# Reviewing a nanobody against a Methylobacterium DUF6894 protein

An exposed helical aspartate, touched by both CDR1 and CDR3 of the starting nanobody, marks this site on a DUF6894 family protein from Methylobacterium. Beside it lie valines and an isoleucine, bordered by more charged residues.

Target sequence: MRYYIDIEDRQRHSFDCEGIELPDLEAAKAEAIAVILDVCRDAFIGRMQDELTASVRDESGGMLFRAKLLLHKERLG

Starting nanobody: EVQLQASGGGLVQAGGSLRLSCAASRSIRTFKSMGWYRQAPGKQRELVASISSGGSTDYPDSVKGRFAISRDNAENTVYLQMNSLKPEDTAVYYCNTERHLGDTFWGQGTQVTVSS

Structure prediction before any mutation:
């Protein structure tokens, strides 16, 4: 099946127009998570972001899954 | 930040073959696309091959049928197989990647020289 994985932080977004052929939704969820883990170092450290979101869509445009990666920072002392 | 290391260039006779390698400092499995470009002296840098995360490839007519891009996710490496080389293929070849959210990174070039 073909799945579409969109990625965004608070400032930017990447809309997936091509999609990727994957065996099932669980594979698409894993791929979406792998993508935000891949980009998180540059997004959180290089661009000072604190949130990444990956969204999985099907061929009809239906939203199937969303994952958020959050960096919470807390000043102590 | 992604670091890319291109290698495999050299001097080759016309009609010969070379394989270029572009090793990435991170897993390439999730990159949006990777590509090879070339620049001859006095000319603008031009695309010679690209491959998307979905596996789609693209080539300009000048190299179509002679060049093939591929990737090896286990080795974090993208290859450019160049066959039937011509003197006009002489250039510095660069690899690049586009990550999601629009970030683009370039490797250092590797010289390819095709003698007649």
């Amino acid at each position: 099946m073909r799945y579409y994985i969109d990625i965004e932080d608070r400032q930017r977004h990447s809309f997936d127009c091509e999609g990727i052929e994957l065996p099932d939704l669980e594979a698409a969820k894993a791929e979406a998570i792998a993508v935000i883990l891949d980009v998180c170092r540059d997004a959180f450290i290089g661009r000072m972001q604190d949130e990444l979101t990956a969204s999985v869509r099907d061929e009809s445009g239906g939203m199937l899954f969303r994952a958020k990666l959050l960096l919470h920072k807390e000043r102590l002392g | 930040e992604v670091q890319l290391q291109a290698s495999g260039g050299g001097l080759v006779q016309a009609g010969g073959s070379l394989r270029l390698s572009c090793a990435a400092s991170r897993s390439i499995r999730t990159f949006k696309s990777m590509g090879w470009y070339r620049q001859a002296p006095g000319k603008q840098r031009e695309l010679v091959a690209s491959i998307s995360s979905g596996g789609s490839t693209d080539y300009p007519d000048s190299v179509k049928g002679r060049f093939a891009i591929s990737r090896d996710n286990a080795e974090n490496t993208v290859y450019l197989q160049m066959n039937s080389l011509k003197p006009e293929d002489t250039a510095v070849y660069y690899c690049n990647t586009e990550r999601h959210l629009g970030d683009t990174f370039w490797g250092q070039g590797t010289q390819v020289t095709v003698s007649s």

Numbering runs sequentially along each chain rather than by an antibody scheme. All structures and binding effects here are computed, and would need experiments to confirm them.

That aspartate is target Asp38, which initially meets binder Arg26, Thr30 and Arg99. Each design is made from and compared with the reference, the best design so far.

## 1. Thr30Asn/Phe31Met/Leu101Ile

These edits, two in CDR1 and one in CDR3, are predicted to impair binding and are dropped. In the reference, Thr30 hydrogen-bonds to target Asp38 and rests on Ala34 and Val35, while Phe31 only grazes Asp38. Binder Leu101 lies against target Ile7, Glu8, Arg12 and His13. The variant cannot be placed reliably, so the responsible edit is unknown.

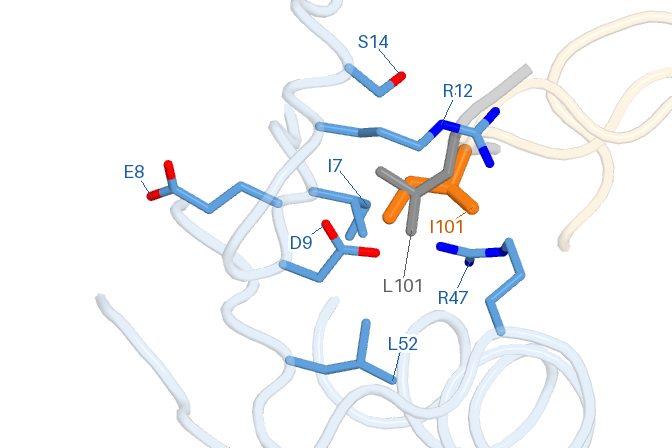
Leu101Ile near target Ile7 and Arg12, with the old side chain gray, the new one orange and target residues blue. Only one of the repeated predictions is pictured each time, with dashes for its possible hydrogen bonds; the discussion ignores those that don't recur across predictions.

## 2. Ser27Tyr

Ser27Tyr in CDR1 leaves predicted binding about the same, and the reference stands. Neither side chain holds a lasting contact, so the ring apparently finds nothing to cover.

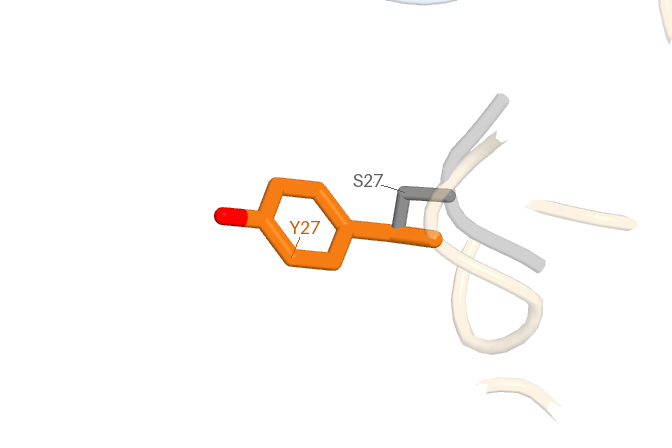
Ser27Tyr, with no target residue near enough to draw.

## 3. His100Trp/Gly102Tyr

With this CDR3 pair the modelled interaction gets weaker, and neither edit is kept. His100 sits on target Ile7 and Val35, while binder Gly102 has no stable partner. Two larger rings may be hard to accommodate, but no dependable complex emerges to show it.

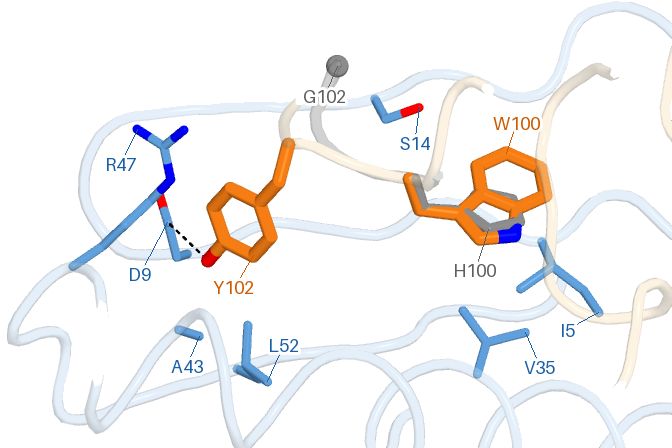
His100Trp/Gly102Tyr near target Ser14, Val35 and Arg47.

## 4. Gly102Tyr

Gly102Tyr alone makes the nanobody less likely to bind, by the model, so glycine stays. A flexible residue without steady contacts becomes a bulky one, and the binder's placement turns uncertain, leaving no contacts to explain the loss.

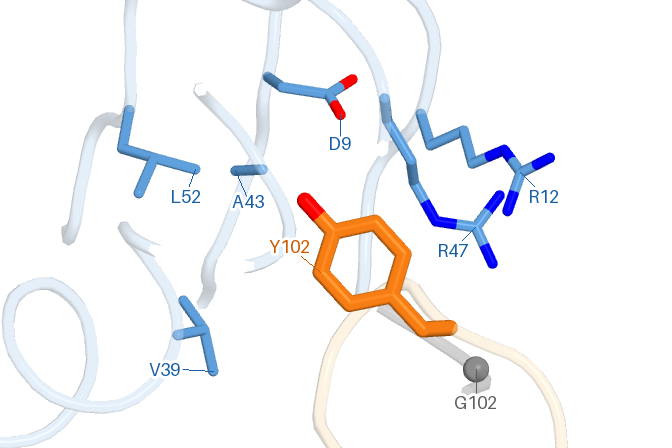
Gly102Tyr near target Asp9, Arg12 and Arg47.

## 5. Ser53Trp/Gly102Tyr

Combining Ser53Trp in CDR2 with Gly102Tyr is expected to enhance affinity, and gives the new reference. Where serine just brushes target Ile20, tryptophan covers Ile5, Ile20, Glu31 and Val35 and hydrogen-bonds to Glu31. Binder Tyr102 now hydrogen-bonds to target Asp9 and lies among Arg12, Val39, Ala43 and Arg47. Only Trp53 separates this from design 4, so it accounts for that difference, probably by burying nonpolar surface beyond serine's reach.

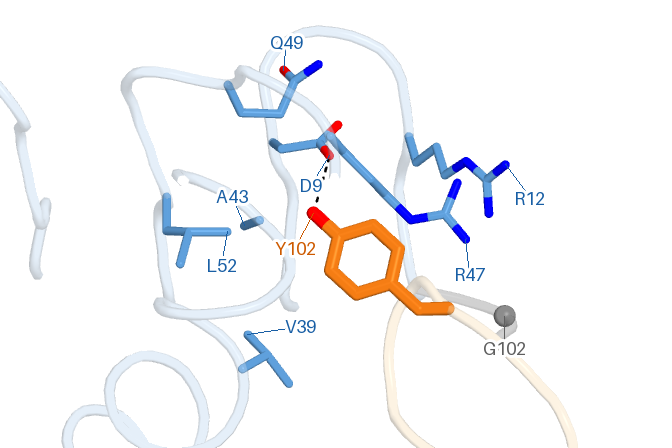
Gly102Tyr among target Asp9, Arg12, Val39, Ala43 and Arg47.

## 6. Tyr102Leu

The modelled interaction gets stronger with Tyr102Leu, which is carried forward. Leucine gives up the hydrogen bond to target Asp9 and settles on Val39 and Asp42. Binder Arg26 gains a salt bridge to target Asp42, though it also nears the positive Arg41. The smaller side chain may let the loops seat better in this background.

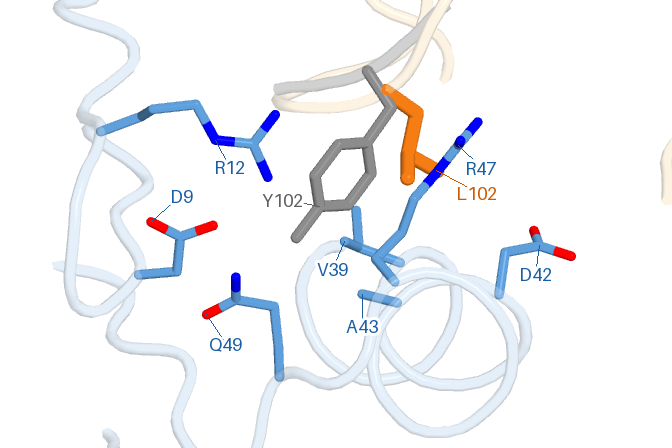
Tyr102Leu beside target Asp9, Val39 and Asp42.

## 7. Ser27Thr/His100Trp/Leu102Tyr

This combination is expected to reduce affinity and is set aside. Thr27 skims target Asp38, and binder Trp100 adds target Ser14 and Asp16 to histidine's contacts. However, Tyr102 loses leucine's hold on the target, and binder Trp53 loses its hydrogen bond to target Glu31. Undoing design 6 is a plausible cause, though not an isolated one.

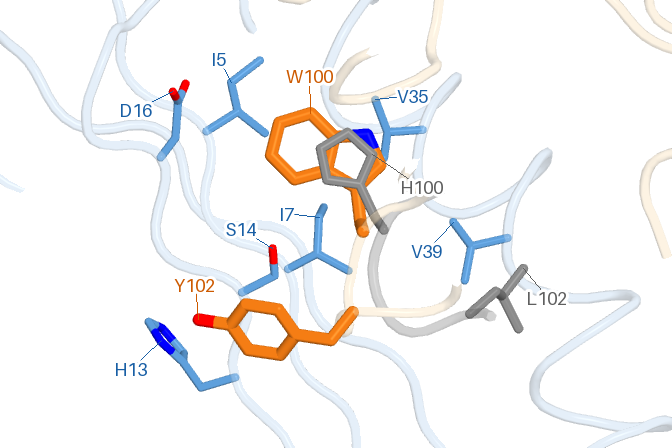
His100Trp/Leu102Tyr with target Ile7, Ser14, Asp16 and Val35.

## 8. Arg99His/His100Trp

Together these CDR3 edits are predicted to improve binding, and both enter the reference. His99 trades arginine's salt bridges with target Asp38 and Asp42 for a hydrogen bond and packing at Asp42. Binder Trp100 spreads over target Ile7, Asp16, Val35 and Val39, with a backbone hydrogen bond to Ser14. In CDR1, Ser27 now hydrogen-bonds to target Asp38, while binder Thr30 leaves target Ala34 and Val35. Broader nonpolar coverage may outweigh the lost charge pairs, although designs 3 and 7 show that Trp100 does not guarantee a gain.

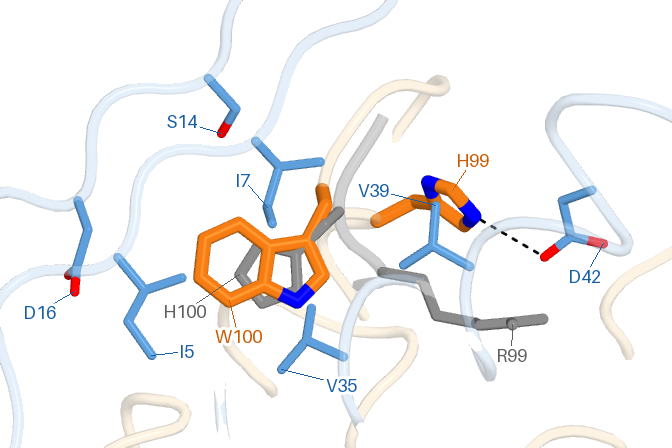
Arg99His/His100Trp with target Ile7, Val35, Val39 and Asp42.

## 9. Ser27Thr/Leu101Ile/Asp103Gly

By the model, this design is more likely to bind, and it becomes the reference. Thr27 preserves serine's hydrogen bond to target Asp38. Binder Ile101 keeps the backbone hydrogen bond to target Arg12, but its packing shifts from the stretch around Ile7 to Val39, Ala43 and Arg47. Binder position 103 hardly reaches target Arg12 before or after. Isoleucine's branching may suit the helical surface, and glycine may ease the shift, but their contributions cannot be separated.

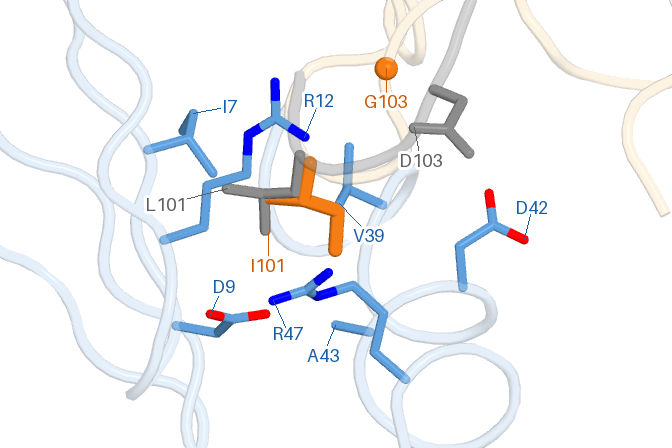
Leu101Ile/Asp103Gly near target Arg12, Val39, Ala43 and Arg47.

## 10. Thr27Asp/His99Gly/Gly103Ser

The modelled interaction gets much weaker with these edits, and none is retained. No trustworthy arrangement is predicted. The edits replace the binder's hydrogen-bond partners for target Asp38 and Asp42, and the new aspartate would plausibly be repelled by that acidic helix.

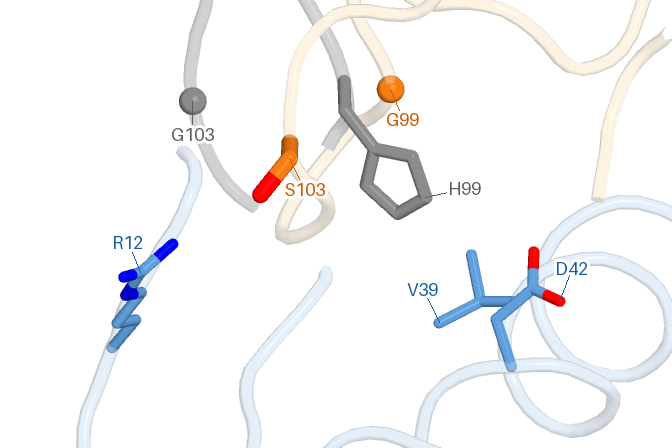
His99Gly/Gly103Ser with target Arg12, Val39 and Asp42.

## 11. Leu102Tyr

Leu102Tyr makes little difference to expected affinity, so leucine remains. Tyrosine keeps the contacts with target Asp42 and Arg47, adds Arg12 and Ala43, and hydrogen-bonds to Asp9. The extra contacts bring no clear benefit, and leucine's advantage in design 6 seems to depend on the surrounding loop.

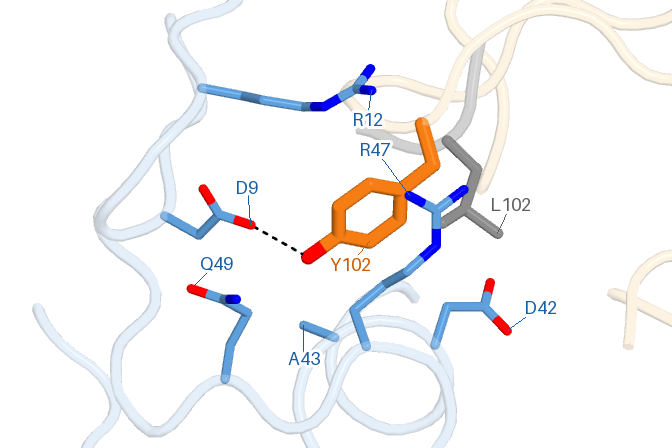
Leu102Tyr among target Asp9, Arg12, Asp42 and Arg47.

## 12. Arg26Tyr/Thr30Ser/Leu102Phe

These edits are predicted to impair binding severely and are discarded. In CDR1, Tyr26 touches target Asp42 but cannot replace arginine's salt bridge. Binder Ser30 gains a hydrogen bond to that aspartate, and Phe102 adds contact with target Ala43. The lost charge pair is a reasonable suspect, though unproven.

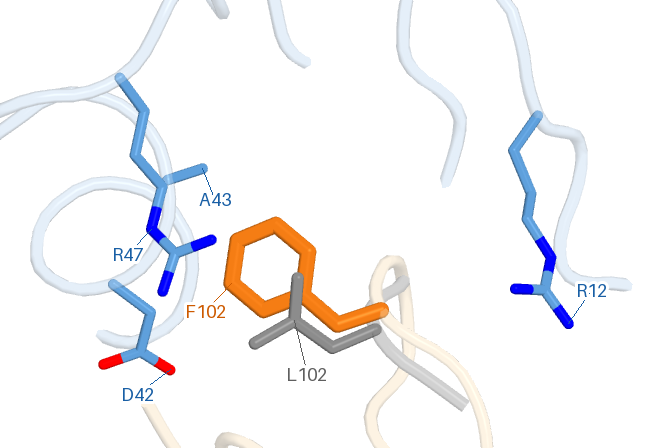
Leu102Phe beside target Asp42, Ala43 and Arg47.

## 13. Gly103Leu

Gly103Leu in CDR3 is expected to reduce affinity sharply, and the reference holds. Leucine gains packing against target Arg47, but binder Thr27 loses its hydrogen bond to target Asp38, and binder Arg29 lifts off target Ala34 and Val35. Bulk here may shift the whole nanobody at CDR1's expense.

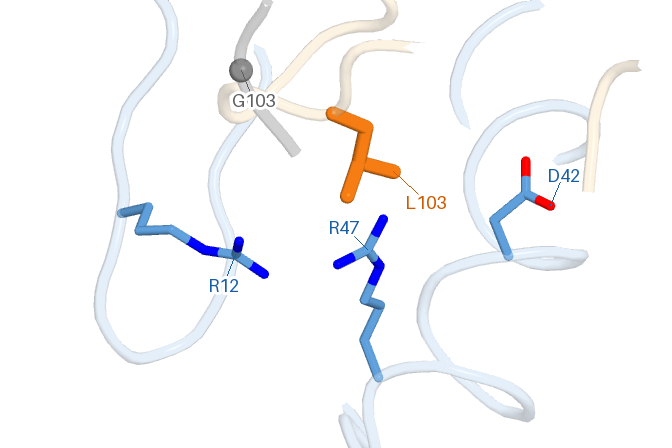
Gly103Leu near target Arg12, Asp42 and Arg47.

## 14. Thr27Glu/Arg29Tyr

The model finds this CDR1 variant far less likely to bind, and it goes no further. Glu27 puts a negative charge beside target Asp38 in place of a hydrogen bond. Binder Tyr29 forfeits the salt bridge with target Glu31 and only brushes Val35 and Asp38. Both edits probably spoil the charge match with the helix.

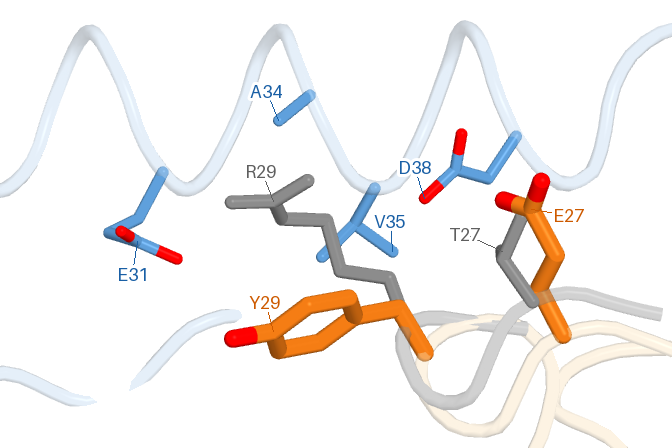
Thr27Glu/Arg29Tyr with target Glu31, Ala34, Val35 and Asp38.

## 15. Leu102Ile

Predicted binding is essentially unchanged by Leu102Ile, so the reference keeps leucine. Both isomers rest on target Asp42 and Arg47, suggesting that exact shape matters little here.

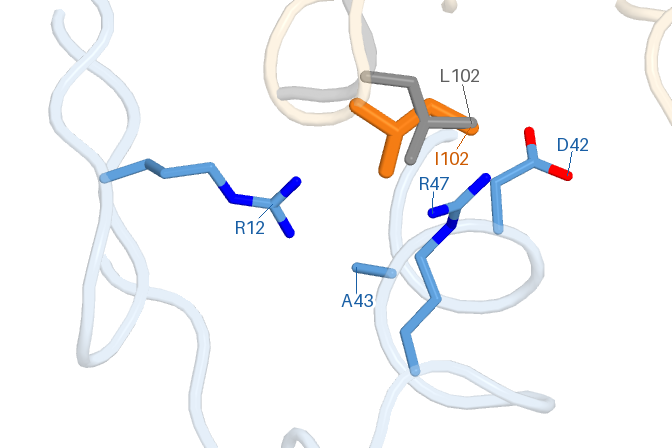
Leu102Ile beside target Asp42 and Arg47.

## 16. Arg26Tyr/Ser52Gly/Gly103Lys

With one edit in each CDR, the modelled interaction gets far weaker, and the reference is unchanged. Tyr26 again replaces the salt bridge to target Asp42 with simple packing. Binder Gly52 loses most of serine's contact with target Glu18, and binder Lys103 scarcely meets target Arg12. Designs 12 and 13 cast suspicion on positions 26 and 103 without settling the cause.

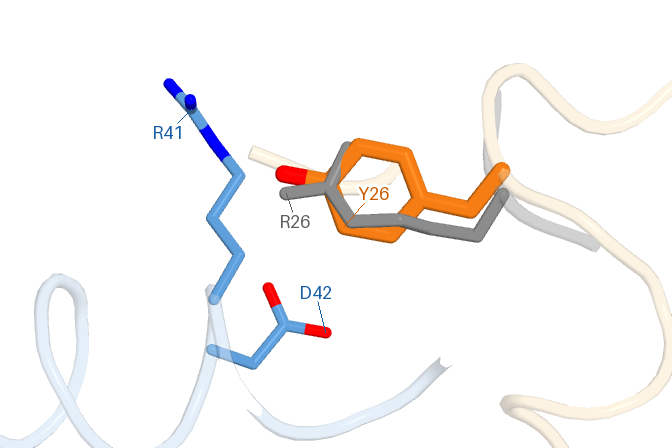
Arg26Tyr beside target Arg41 and Asp42.

## What this target wants

Design 9 is the best overall, with a confidently modelled interface and far better predicted binding than the start. It carries Ser27Thr/Ser53Trp/Arg99His/His100Trp/Leu101Ile/Gly102Leu/Asp103Gly.

Final nanobody: EVQLQASGGGLVQAGGSLRLSCAASRTIRTFKSMGWYRQAPGKQRELVASISWGGSTDYPDSVKGRFAISRDNAENTVYLQMNSLKPEDTAVYYCNTEHWILGTFWGQGTQVTVSS

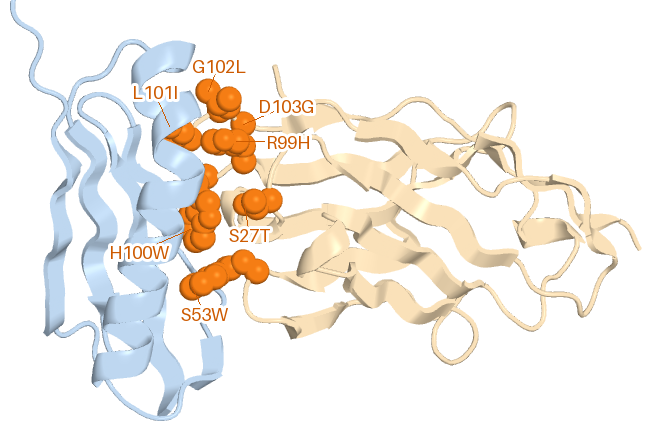
The final complex, with the target pale blue, the binder pale orange and side chains that differ from the start as orange spheres.

The predictions favor large nonpolar side chains over the target's hydrophobic surface: binder Trp53 on target Ile5 and Ile20, binder Trp100 on target Ile7, Val35 and Val39, and binder Ile101 on target Val39 and Ala43. Of these, only Trp53 has its effect isolated.

Along the acidic helix, they favor positive charges and hydrogen-bond donors. Binder Arg29 pairs with target Glu31, a small hydroxyl side chain at binder position 27 meets target Asp38, and binder Arg26 and His99 engage target Asp42.

In the final CDR3, position 102 accepts leucine, isoleucine or tyrosine, while 103 fares best as glycine. The predictions argue against bulk at 103 and, from combined edits only, against acidic residues at 27, glycine at 99 and tyrosine in place of either CDR1 arginine.